Interviewer: The target is a phage tail assembly protein from Alcaligenes: MKDETIQKQTPVTTQPGQVELDTPIKRGADVITHVQLRKPKSGELRGLNLANLANLDVSSLIKLIPRISQPALVEQEVANLDPADLTALGVEVATFLAPKKLQQDFQ

The starting minibinder is: SEEELEELAEEQFEIMLEYFKEQGMSERKLRRFESIKKRIKRYRERGEISSKTFIQLVFQLIRIFAIIWKRENQ

This is the structural model for those sequences.
Amino acid sequence: MKDETIQKQTPVTTQPGQVELDTPIKRGADVITHVQLRKPKSGELRGLNLANLANLDVSSLIKLIPRISQPALVEQEVANLDPADLTALGVEVATFLAPKKLQQDFQ
Amino acid sequence: SEEELEELAEEQFEIMLEYFKEQGMSERKLRRFESIKKRIKRYRERGEISSKTFIQLVFQLIRIFAIIWKRENQ
């Protein structure tokens, strides 16, 4: 059968910036299992050291992630994340802040 | 070369993974860190991070292993 109209069937779990939490965040009856990060705007980096973010600095991540997460997390929730989940989120942040490679024009 | 340094970082990650497995770190935690490293590798292969960033992230991941192991042994 033809599926031309379903060309957008990409795996959601591999979406850039998305992290499935190993230890979900509980908000009363609600449970957050996935966090989507977006690329920060320059103003959202105010007061943060880019080198620290690139090195997965916990204090910097606790301040940045609330500004760019969906659902929007608060600092206490980020600070209480399982360390492996915080690390996974930090990798996404570092990837968003990394410059594109200048020498990689030809594949 | 950069490729040799990337391979060295990955070898160090695998060595630490085996070490923490032998020290009793939970299988769930080991698989989580392996999954994170595989995601870093995928970003590197797609050209979304530089060799330097890849090496840096892999060594940061190794460092976090050590922190978690220390906490589990206290």

Every structure and binding outcome here comes from computation rather than experiment.

How does the first trial, R39F/Y43R in the binder's second helix, fare?

Designer: Predicted affinity falls sharply. In the starting design, binder Arg39 forms a salt bridge with target Glu92 and hydrogen-bonds to the target backbone at Gln15 and Gln18. Binder Tyr43 hydrogen-bonds to Glu92 and rests against it and target Thr95. The variant cannot be placed reliably, and the two mutations' effects cannot be separated.

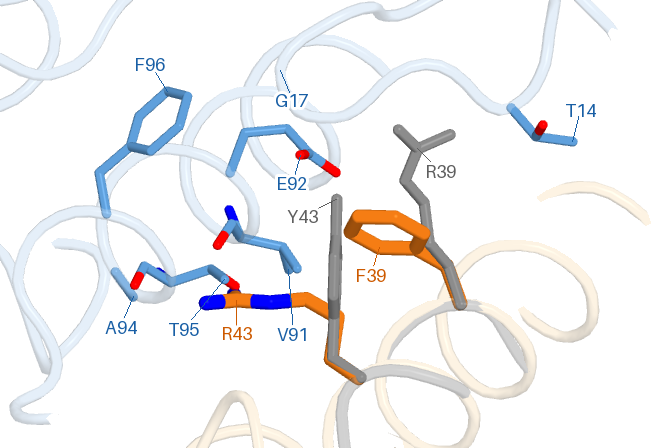
R39F/Y43R laid onto the earlier pose, with old side chains gray, new ones orange and target residues, including Glu92 and Thr95, blue. The close-ups each come from a single predicted structure, whose polar contacts are dashed; a bond that most other predictions lack is treated as absent in the text.

Interviewer: What about R39E alone?

Designer: It underperforms the start by a wide margin in silico, and no dependable binding pose emerges. Reversing the charge probably replaces attraction to target Glu92 with repulsion.

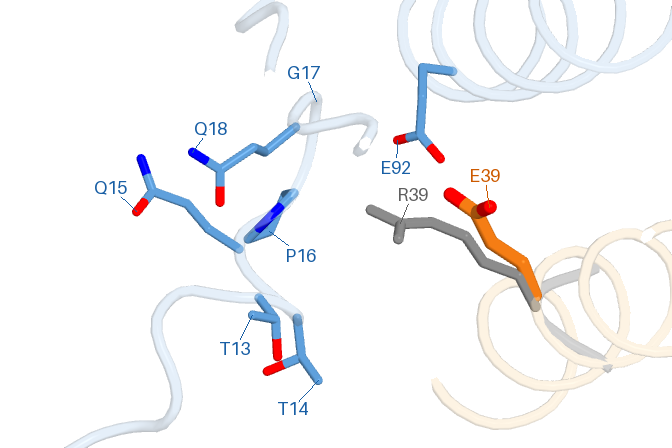
R39E laid onto the earlier pose, near target Gln15, Gln18 and Glu92.

Interviewer: And R44A/L57K, in the second and third helices?

Designer: Predicted affinity falls steeply, so the start remains the current lead. Binder Arg44 has no lasting target contact, whereas Leu57 lies against target Ala94. Burying a charged lysine there could be costly, but the variant's placement is uncertain and neither mutation is tested alone.

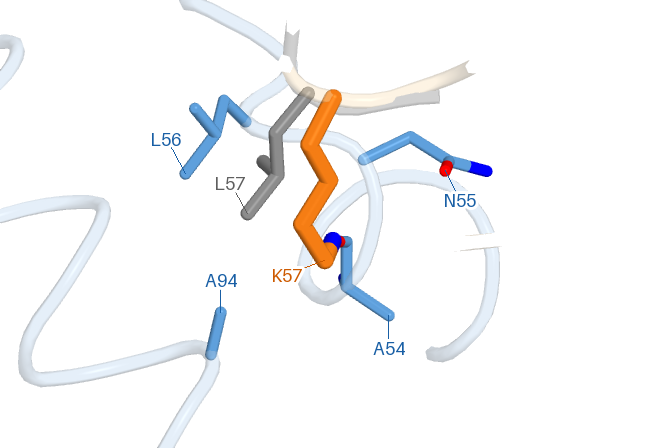
L57K with target Ala54, Asn55, Leu56 and Ala94.

Interviewer: What happens with E48R/T53F, in the connecting loop and third helix?

Designer: Predicted affinity rises, and both mutations enter the current lead. Binder Thr53 only grazes target Ala98, while Phe53 settles against target Ala54, Ala94 and Ala98. Binder position 48 makes only glancing contacts before and after, and binder Gln60 gains a hydrogen bond to the backbone of target Asn55. A ring covering small nonpolar side chains is a plausible benefit, though this trial does not isolate it.

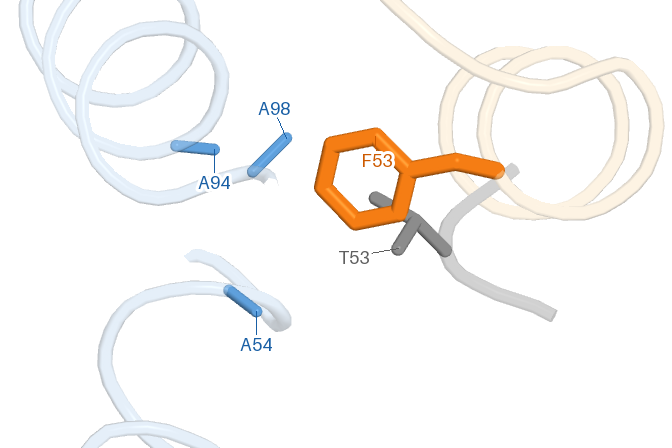
T53F with target Ala54, Ala94 and Ala98.

Interviewer: How does Y43H/I68T compare with that design?

Designer: It underperforms badly in silico. Binder His43 keeps the hydrogen bond to target Glu92 and the contact with target Thr95, but neither it nor binder Arg39 now packs against Glu92. In the third helix, binder Ile68 sits against target Pro83, which the smaller, polar threonine hardly reaches. Looser packing at either site could be responsible.

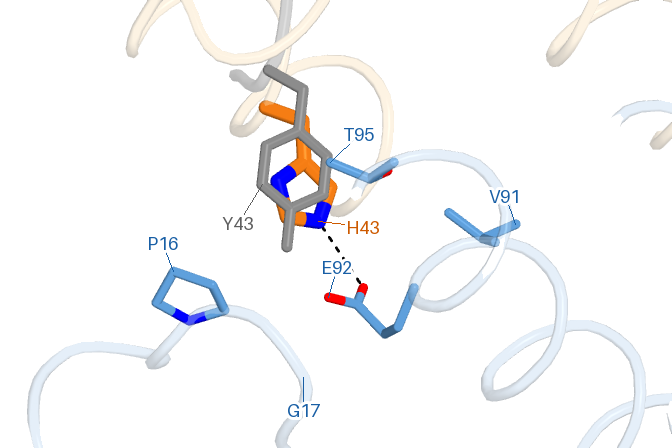
Y43H with target Val91, Glu92 and Thr95.

Interviewer: What does R28K/Y43M, both in the second helix, do?

Designer: It brings a large fall in predicted affinity. In the current lead, binder Arg28 forms a salt bridge with target Asp22. Lysine keeps that positive charge, whereas methionine lacks the ring and hydroxyl that Tyr43 presents to target Glu92. That makes Y43M the likelier cause, but there is no trustworthy pose to confirm it.

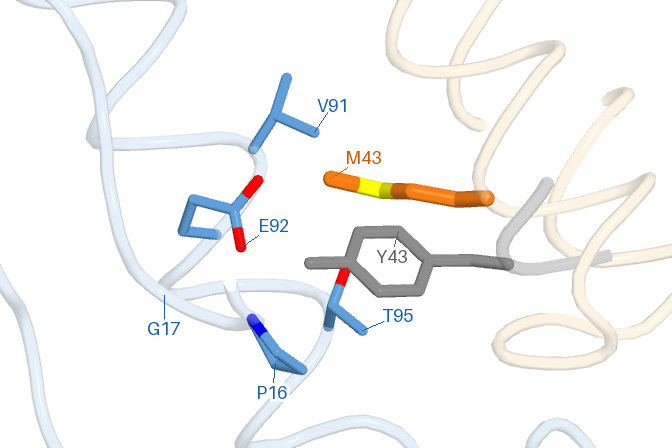
Y43M with target Val91, Glu92 and Thr95.

Interviewer: And Q56H, in the third helix?

Designer: This mutation strongly outperforms the current lead in silico and is carried forward. Binder Gln56 hydrogen-bonds to target Asn55; histidine does the same and also bonds to the backbone of target Ala54. Nearby, binder Arg63 takes over from Gln60 in bonding to the Asn55 backbone, and Gln60 loses contact with target Leu56. The rigid histidine ring may hold its nitrogens in a geometry that suits this polar site.

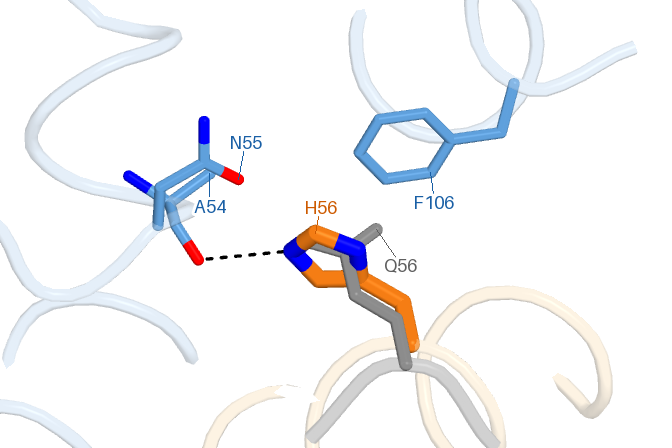
Q56H with target Ala54, Asn55 and Phe106.

Interviewer: What comes of H56S at the same position?

Designer: Predicted affinity falls a long way. The hydrogen bonds to target Ala54 and Asn55 disappear, and serine merely brushes Asn55. It is polar, but probably too short to span the gap.

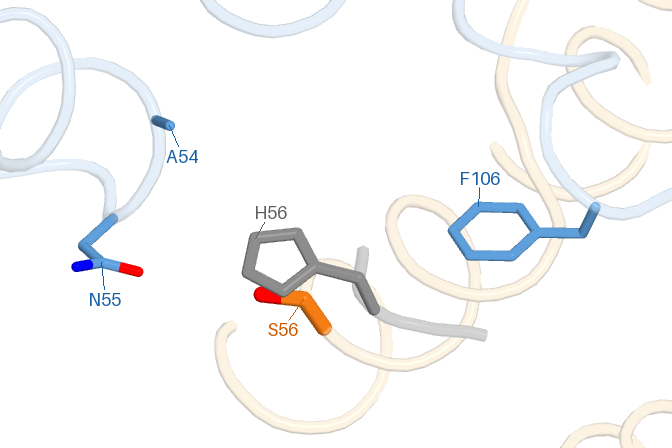
H56S with target Ala54, Asn55 and Phe106.

Interviewer: And H56R?

Designer: Arginine also underperforms heavily in silico, so His56 stays. It loses histidine's hydrogen bonds and scarcely meets target Asn55. Binder Phe53 loses contact with target Ala54, while binder Gln60 regains its earlier contacts and Arg63 loses its backbone bond. Taken with glutamine and serine, this suggests that shape matters more here than length or polarity alone.

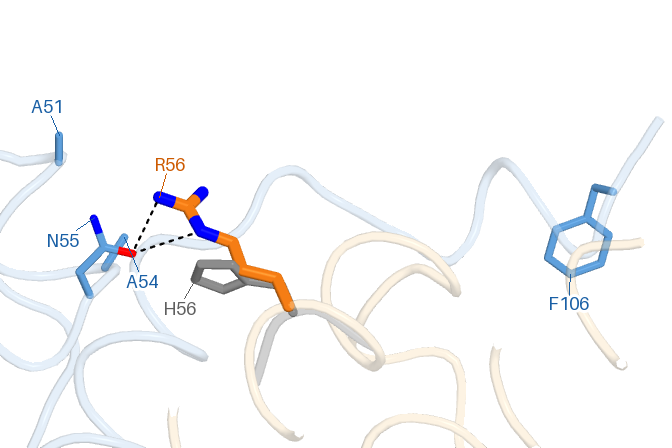
H56R with target Ala51, Ala54, Asn55 and Phe106.

Interviewer: Back in the second helix, how does R39Y do?

Designer: Predicted affinity falls substantially. In the current lead, binder Arg39 hydrogen-bonds to target Thr14 and the backbone of Gln15 and Gln18, while pairing with Glu92. Tyrosine packs against and hydrogen-bonds to target Thr13 and Glu92, but these contacts apparently cannot replace the salt bridge and backbone bonds. Binder Ile49 also comes away from target Thr95.

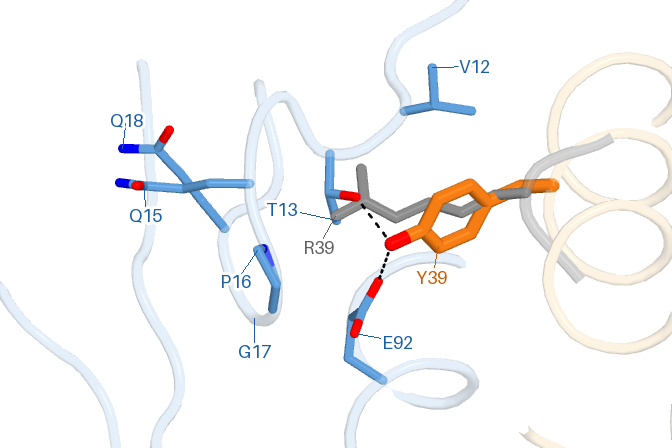
R39Y with target Thr13, Gln15, Gln18 and Glu92.

Interviewer: What about R39H?

Designer: It underperforms in silico, though less severely than tyrosine. Binder His39 offers a hydrogen bond to target Glu92 in place of arginine's whole network, and binder Arg32 gains contact with target Ala84. Shorter and mostly neutral, histidine seems unable to link Glu92 to the target backbone around Gln15.

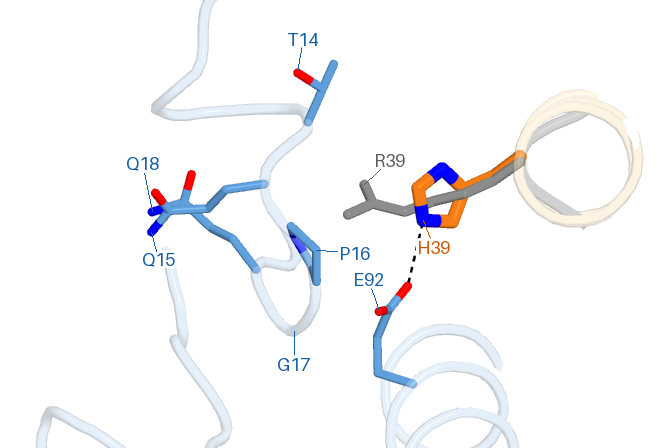
R39H with target Thr14, Gln15, Gln18 and Glu92.

Interviewer: How does F33L, in the same helix, turn out?

Designer: Predicted affinity is essentially unchanged, and the current lead keeps Phe33. The phenylalanine leans on target Ala84, while leucine makes no consistent contact. Binder Lys29 and Phe65 now meet Ala84, which may compensate.

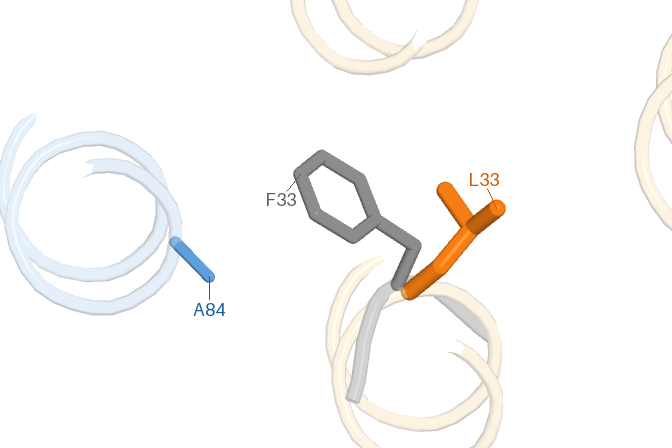
F33L with target Ala84.

Interviewer: And Y43R by itself?

Designer: It greatly underperforms the current lead in silico. Binder Arg43 forms a salt bridge with target Glu92, but gives up tyrosine's packing against Glu92 and target Thr95. Binder Ile49 loses Thr95 as well. A favorable charge pair seems a poor exchange for a ring that covers the surface while supplying a hydrogen bond.

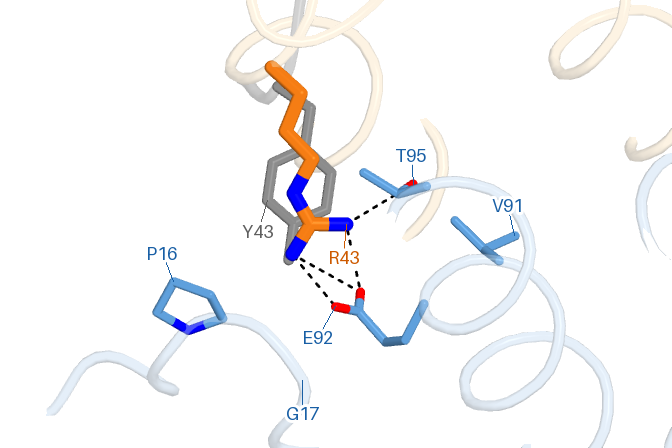
Y43R with target Val91, Glu92 and Thr95.

Interviewer: What is the result of R28Q?

Designer: It performs about level with the current lead in silico and is not adopted. Binder Arg28's salt bridge to target Asp22 is lost, and glutamine finds no regular partner. That bridge apparently contributes little, perhaps because water competes for the charges.

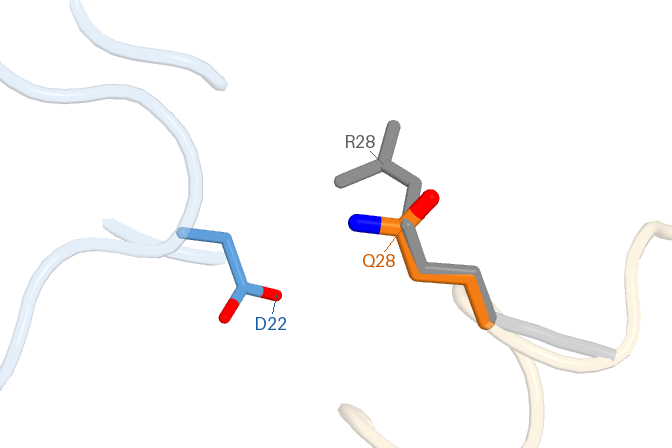
R28Q with target Asp22.

Interviewer: What about F53M, in the third helix?

Designer: Predicted affinity falls. Binder Phe53 spans target Ala54, Ala94, Ala98 and Gln103 in the current lead, whereas methionine retains only Ala98. Binder Arg32 picks up target Ala84, evidently without making up the difference. A broad ring seems to cover this patch better than a flexible chain.

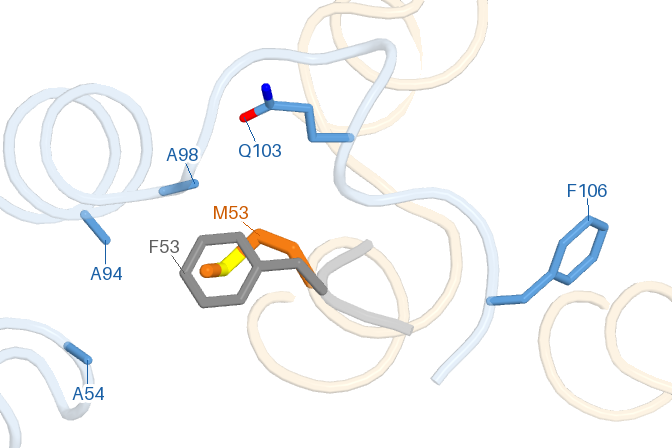
F53M with target Ala54, Ala94, Ala98 and Gln103.

Interviewer: And R48L, in the loop?

Designer: Predicted affinity holds about steady, so Arg48 stays. In the current lead it lies against target Pro16, while leucine just skims target Gln103. This tolerance fits the idea that Phe53 supplies much of the gain from E48R/T53F, although removing the glutamate could also help.

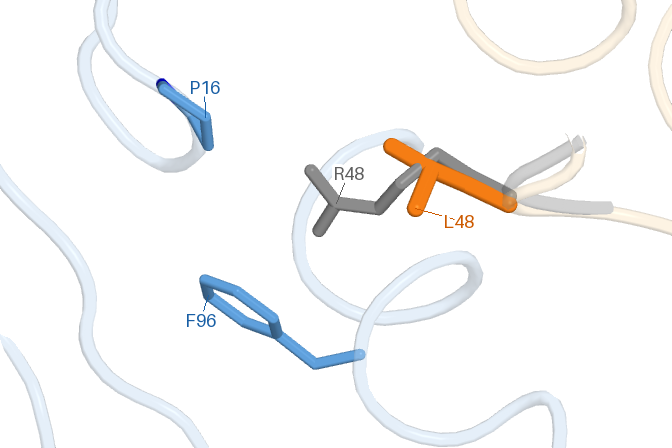
R48L with target Pro16 and Phe96.

Interviewer: How does K29Y, in the second helix, fare?

Designer: It outperforms the current lead in silico and is kept. Binder Lys29 has no stable target contact, but tyrosine hydrogen-bonds to target Asp82 and rests on target Ala84. Its binder neighbors gain too: Arg28 forms a salt bridge with Asp82, Arg32 meets Ala84, and Phe33 reaches target Thr87. Tyrosine probably suits this spot by offering a hydroxyl to the acid and a ring to the alanine.

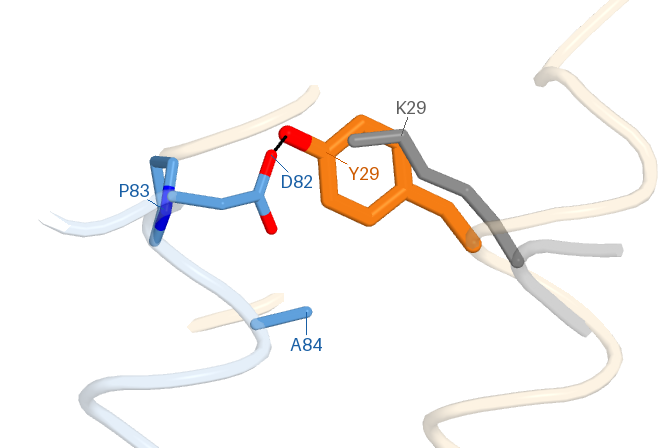
K29Y with target Asp82, Pro83 and Ala84.

Interviewer: Which design is best overall?

Designer: The one carrying K29Y/E48R/T53F/Q56H. It far outperforms the start in silico, and its interface is predicted with confidence. Its sequence is: SEEELEELAEEQFEIMLEYFKEQGMSERYLRRFESIKKRIKRYRERGRISSKFFIHLVFQLIRIFAIIWKRENQ

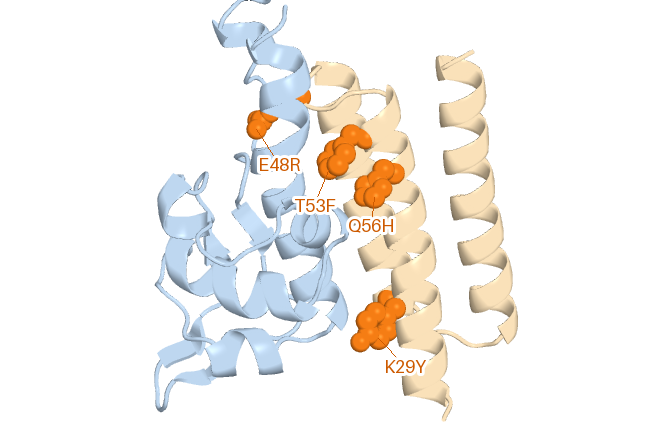
The final complex, with the target pale blue, the binder pale orange and side chains that differ from the start as orange spheres.

Interviewer: So what does this target want from a binder?

Designer: The predictions favor arginine at binder position 39, linking target Glu92 to the backbone at Gln15 and Gln18, and tyrosine at 43, bonding to Glu92 while covering target Thr95. In the binder's third helix, they favor phenylalanine at 53 over the target's alanine patch and histidine at 56 for hydrogen bonds to target Ala54 and Asn55. Tyrosine at binder position 29 extends the interface at target Asp82 and Ala84.

Binder Arg32 pairs with target Asp22 and Asp85 in the final model, and binder isoleucines 36, 40, 49, 64 and 68 supply nonpolar packing, though none of these is tested alone. Binder positions 28, 33 and 48 tolerate the single mutations tried.

The predictions argue against an acidic or aromatic residue at binder position 39, arginine at 43, methionine at 53, and serine or arginine at 56. Histidine or methionine at 43, lysine at 57 and threonine at 68 are suspect only from paired mutations. Overall, they favor keeping the network around target Glu92 intact and adding well-fitting rings where the starting side chains make little contact.